# An antibody Fv against a CheY-like receiver domain

The target is a CheY-like receiver domain-containing protein from *Owenweeksia hongkongensis*, possibly just one domain of it. All structures and outcomes here are a model's predictions, and none comes from an experiment.

Target sequence: MTHNPPIKVLYVDDEPINTTLFKINFKKHFEVILSMSGEEALAKLEANEDIDVVVSDFKMPGLNGVEFIREANEKYGQRPSVILTGFDTNKDIEEAMQDGNVNALLHKPMDKEELIETVNKCYKNFHPSL

Starting design: VH: EVQLVESGGSVVQPGRALRLSCAASGITDDESLEYWVRQAPGKGLEWLGVILTLGGITYYADSVKGRFTISRDNSKNTLYLQMNSLRIEDTAVYYCAKLVEGDNLSGSYMGVWGQGTTVTVSS VL: QSVLTQPRSVSGSPGQSVTISCTGTSSDDGGGNYVSWYQQHPGKAPKFMIYDRKGRPSGVPDRFSGSKSGNTASLIISGLQAEDEADYYCSSTLDPFVIVFGGGTQLTVL

Numbering runs sequentially along each chain, without an antibody numbering scheme. Binder residues are marked heavy or light, and unmarked residues belong to the target.

The starting Fv sits over a helical stretch of the target running from P16 to K28. Heavy L33, L52, I57 and Y59, together with light F97, surround the hydrophobic patch of P16, I17, T20 and L21, while heavy L99 rests on I24. Heavy E31, D29 and E101 form salt bridges with K23, K27 and K28, respectively. At a neighboring loop, light Y34 hydrogen-bonds to the backbone of P109 and heavy S106 to that of M110.

Each round mutates the working design, the best so far, and is judged against it.

## The heavy chain over the hydrophobic patch

Round 1 makes heavy L33→Y/L52→I. Heavy L33 lies against I17 and L21, and heavy L52 against P16, I17 and T20. Predicted binding is much weaker, so the starting design stays. The model cannot place the variant with confidence, leaving no new contacts to read. A larger ring or a β-branched side chain may fit this patch poorly, but the two effects cannot be separated.

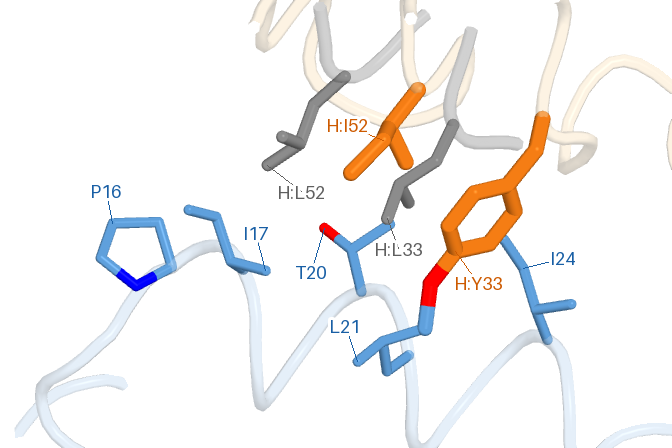
Heavy L33→Y/L52→I beside target P16, I17, T20, L21 and I24, with old side chains gray, new ones orange and target residues blue. Throughout, dashed lines are the polar contacts of just the one model drawn; only those that persist from model to model count as bonds in the text.

## Light CDR3 and the heavy loops around I17 and N18

Round 2 tries light T93→R, at a threonine with no consistent target contact. Predicted binding is stronger, and this becomes the working design. The arginine hydrogen-bonds to N18, probably because its length brings a donor within reach of the amide. Heavy CDR3 also changes its contacts: heavy L105 gains packing against F22 and N25, and heavy D103 makes a backbone hydrogen bond with K112, while heavy E101 loses its salt bridge to K28.

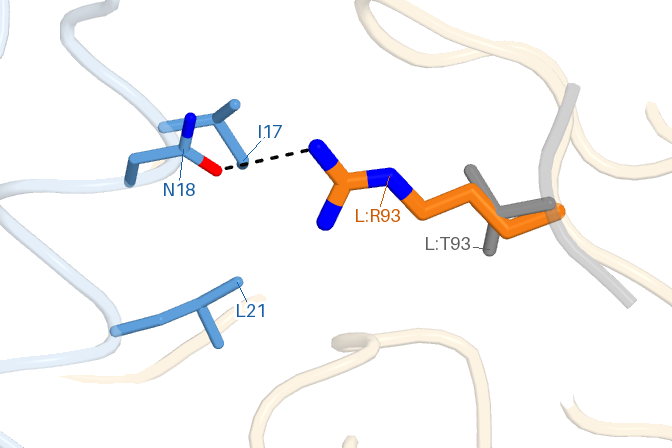
Light T93→R with target I17, N18 and L21.

Round 3 pairs heavy S32→R/light F97→L. The serine only grazes I24, whereas the phenylalanine packs against I17. The pair weakens predicted binding greatly and is dropped. Both new residues keep roughly the old contacts, but hydrogen bonds from heavy Y59 to E15 and heavy D103 to K112 disappear, along with heavy L105's contact with F22. Leucine may support the area around I17 less well, or arginine may be unwelcome near the target's lysines.

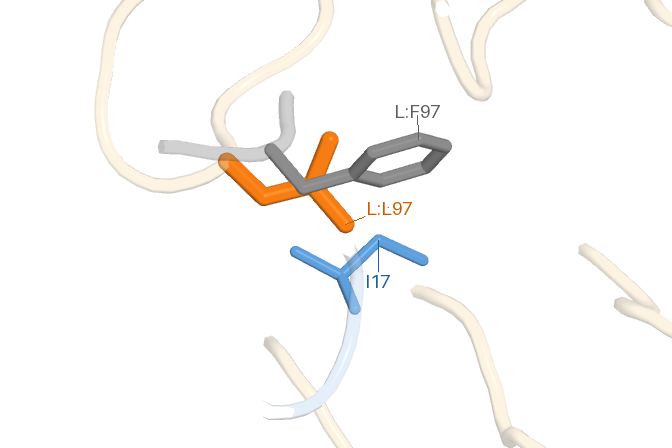
Light F97→L next to target I17.

In round 4, heavy G107→K/light R93→Y replaces a glycine that brushes L21 and the arginine bonded to N18. Predicted binding is far weaker, and neither mutation is kept. The lysine packs against I17 and L21 and takes over the bond to N18, while the tyrosine also meets I17. Heavy Y59, however, loses its hydrogen bonds to E15 and the I17 backbone. The added bulk may crowd I17 and displace existing contacts, a cost that new salt bridges to K27 do not appear to repay.

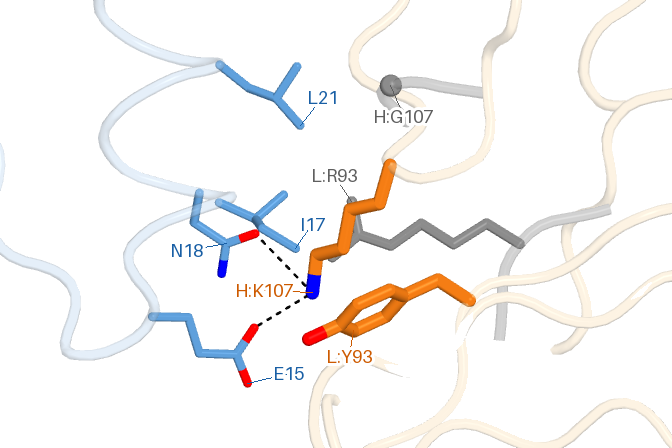
Heavy G107→K/light R93→Y with target E15, I17, N18 and L21.

Round 5 revisits the same glycine near L21 and arginine at N18 with heavy G107→V/light R93→G. The variant is set aside with weaker predicted binding. Valine packs against L21, but the new glycine makes no lasting contact, and heavy L105 comes off F22 and F26. Both the missing bond to N18 and a disturbed heavy CDR3 are plausible causes.

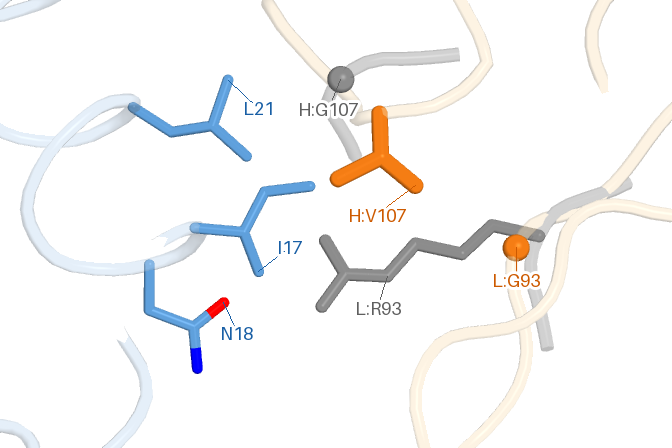
Heavy G107→V/light R93→G with target I17, N18 and L21.

Round 6 combines heavy L33→Y/light F97→L. Both original residues touch I17, and the leucine also touches L21. Predicted binding is much weaker, so the working design is unchanged. No reliable bound arrangement emerges. That has now happened in both variants with tyrosine at heavy 33, which suggests the ring is too large there, though it is never tested alone.

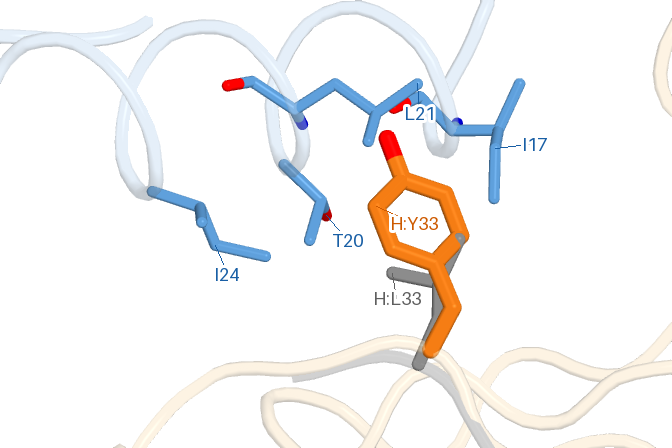
Heavy L33→Y, with the variant overlaid on the earlier design's pose, beside target I17, T20, L21 and I24.

## Light CDR1 and the heavy contacts near L21 and E15

Round 7 makes light G32→I/Y34→R. The glycine skims F87, K108 and P109, and the tyrosine packs against P109 and bonds to its backbone. Predicted binding is about the same, and the pair is not adopted. Isoleucine finds no stable contact. Arginine stays against P109, bonds to the M110 backbone and forms a salt bridge with D111. These gains may merely offset the loss of the tyrosine's hydrogen bond and of heavy CDR3 contacts with F22 and the K112 backbone.

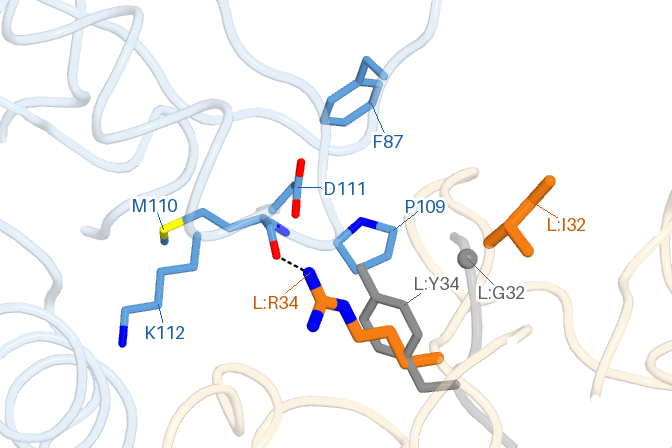
Light G32→I/Y34→R with target F87, P109, M110, D111 and K112.

Round 8 tests heavy G107→S alone, at the glycine that just reaches L21. Predicted binding weakens, and the glycine stays. Serine makes only glancing contact with L21 and N25. Heavy L105 leaves N25 and heavy E31 leaves I24, although the salt bridge to K28 returns. Since lysine and valine here also accompany losses, the loop probably needs glycine's small size or backbone freedom.

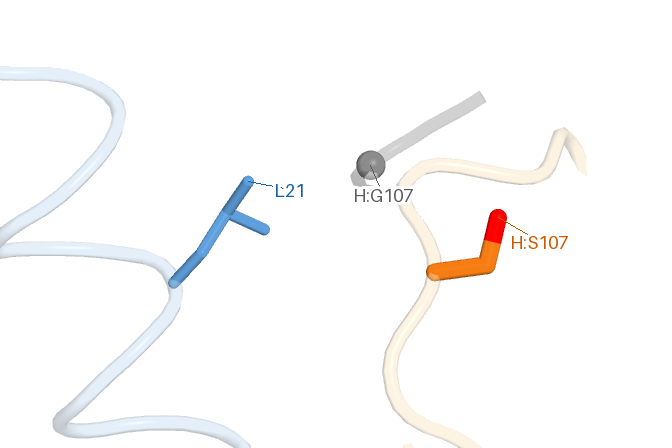
Heavy G107→S next to target L21.

Round 9 introduces heavy Y59→M/light D29→M. The tyrosine packs against I17 and hydrogen-bonds to both its backbone and E15, while the aspartate lies at the fringe of F87 and D88. Predicted binding comes out far weaker, and both mutations are discarded. The model finds no convincing placement. Methionine has neither tyrosine's ring nor its hydroxyl, making heavy 59 the likelier cause, though the light mutation may contribute.

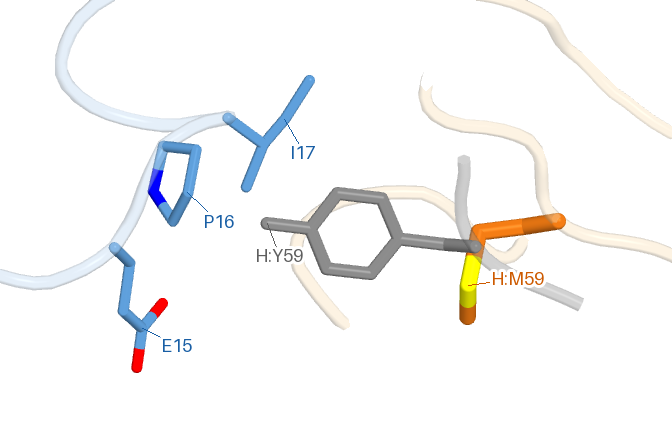
Heavy Y59→M with target E15, P16 and I17.

Round 10 tries light G32→F/F97→L, changing the glycine at the edge of F87, K108 and P109 and the ring against I17. With weaker predicted binding, the variant is passed over. The new phenylalanine makes no regular contact. Leucine still touches I17, but heavy Y59 again loses E15, as in round 3. Every variant with this leucine does worse, suggesting that the ring helps organize the site, although a second mutation is always present.

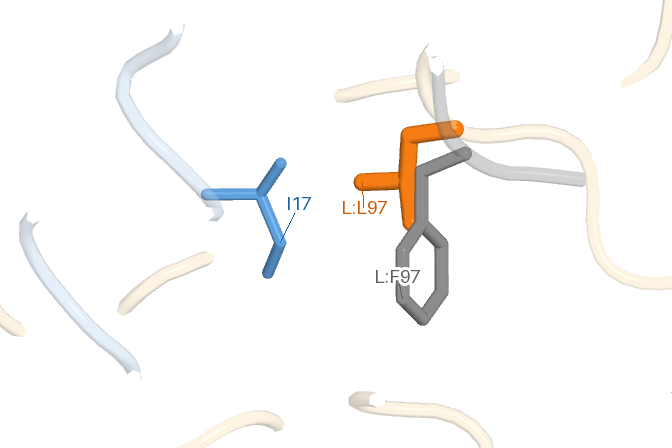
Light F97→L against target I17.

Round 11 makes light Y34→S, removing the ring that lies on P109 and bonds to its backbone. Predicted binding is essentially unchanged, and the working design keeps its tyrosine. Serine scarcely reaches P109, while heavy L105 trades contact with F22 for D111. Together with round 7, this suggests that the tyrosine contributes less than its contacts imply.

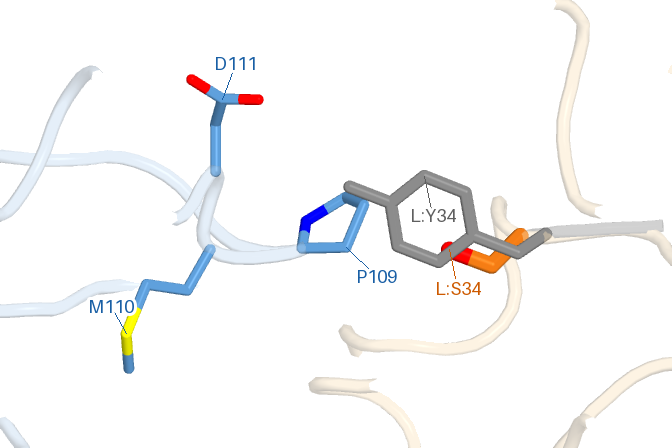
Light Y34→S with target P109, M110 and D111.

Round 12 pairs heavy Y59→F/light G30→A. The tyrosine bonds to E15 and the I17 backbone as well as packing on I17, and the glycine brushes F87. Predicted binding is weaker, so neither carries forward. Phenylalanine preserves the packing but loses the hydrogen bonds, and alanine has no persistent contact. The hydroxyl probably matters, as round 9 also suggests, though the alanine cannot be ruled out.

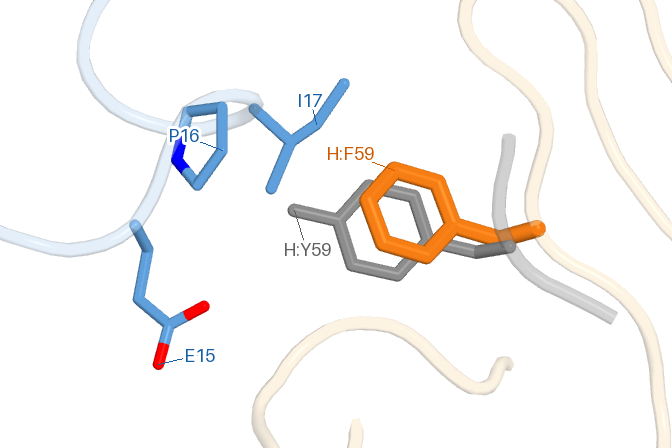
Heavy Y59→F with target E15, P16 and I17.

## Heavy CDR3 between N25 and M110

Round 13 tests heavy L105→F. The leucine nestles among F22, N25, F26, M110 and K112 and shares a backbone hydrogen bond with M110. Predicted binding holds about level, and the leucine is retained. Phenylalanine packs against the same residues without that bond. The site appears to accept extra bulk without rewarding it.

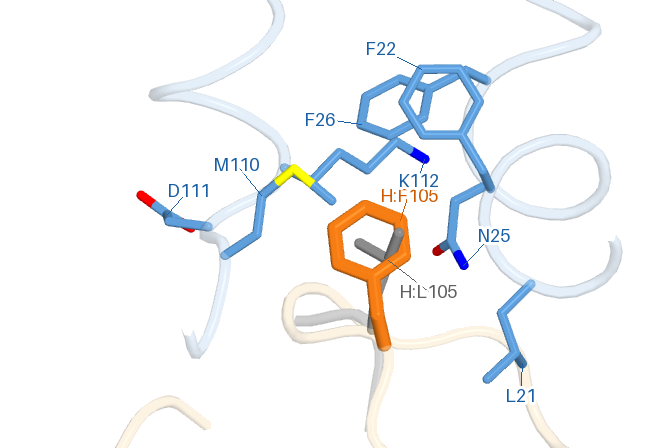
Heavy L105→F among target L21, F22, N25, F26, M110, D111 and K112.

Round 14 makes heavy L105→P/S106→E, replacing that same well-packed leucine and a serine that in the working design only grazes L21. Predicted binding is stronger, and the pair joins the working design. Proline has a smaller footprint, on N25 and M110, while glutamate packs against P109 and hydrogen-bonds to the M110 backbone. Heavy N104 gains a backbone hydrogen bond to N25 and heavy E101 regains K28, although heavy D103 loses its backbone bond with K112. Proline may stiffen the loop while glutamate anchors it, but neither is tested separately.

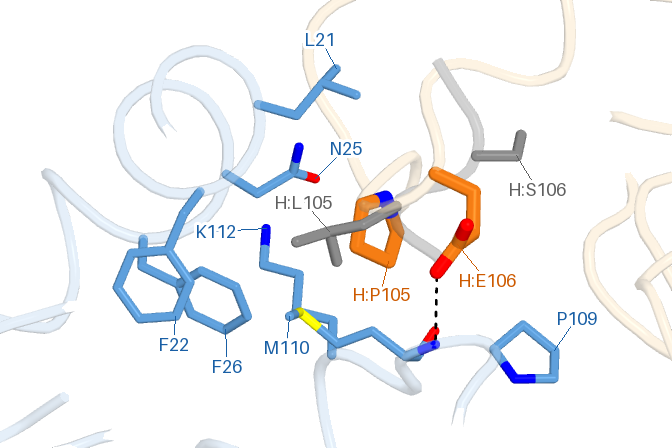
Heavy L105→P/S106→E with target L21, F22, N25, F26, P109, M110 and K112.

## The whole interface

The best design carries light T93→R and heavy L105→P/S106→E. Its predicted binding is much stronger than that of the starting design, and the model is confident in its interface.

Final design: VH: EVQLVESGGSVVQPGRALRLSCAASGITDDESLEYWVRQAPGKGLEWLGVILTLGGITYYADSVKGRFTISRDNSKNTLYLQMNSLRIEDTAVYYCAKLVEGDNPEGSYMGVWGQGTTVTVSS VL: QSVLTQPRSVSGSPGQSVTISCTGTSSDDGGGNYVSWYQQHPGKAPKFMIYDRKGRPSGVPDRFSGSKSGNTASLIISGLQAEDEADYYCSSRLDPFVIVFGGGTQLTVL

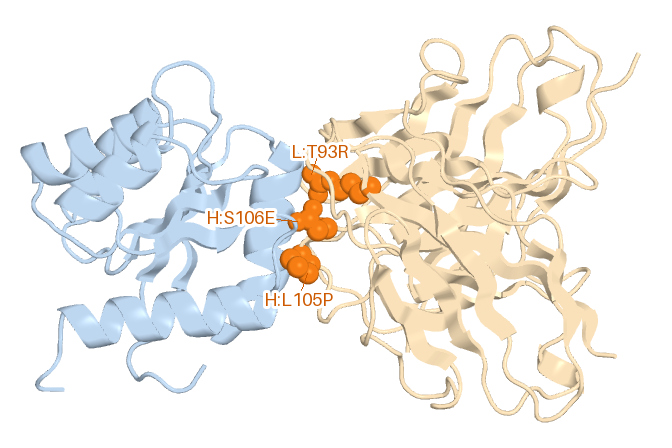
The final complex, with the target pale blue, the binder pale orange and side chains that differ from the start as orange spheres.

## What this target wants

The predictions favor a close hydrophobic fit around I17, supplied by leucines at heavy 33 and 52 and phenylalanine at light 97, though the evidence for each comes from paired mutations. Next to this patch they favor polar groups that reach specific partners: a tyrosine hydroxyl at heavy 59 for E15 and the I17 backbone, and a long donor such as arginine at light 93 for N18.

In heavy CDR3, the favored combination is proline at 105, glutamate at 106 and glycine at 107, spanning N25 and the P109–M110 loop. Acidic heavy E31 and E101 complement K23 and K28, but their importance is untested. Light 34 is permissive, and larger residues at light 30 and 32 find no steady contact.

The predictions argue against crowding I17, shrinking the ring at light 97, removing the hydroxyl at heavy 59 or adding a side chain at heavy 107. Here, a new contact often comes at the expense of existing ones.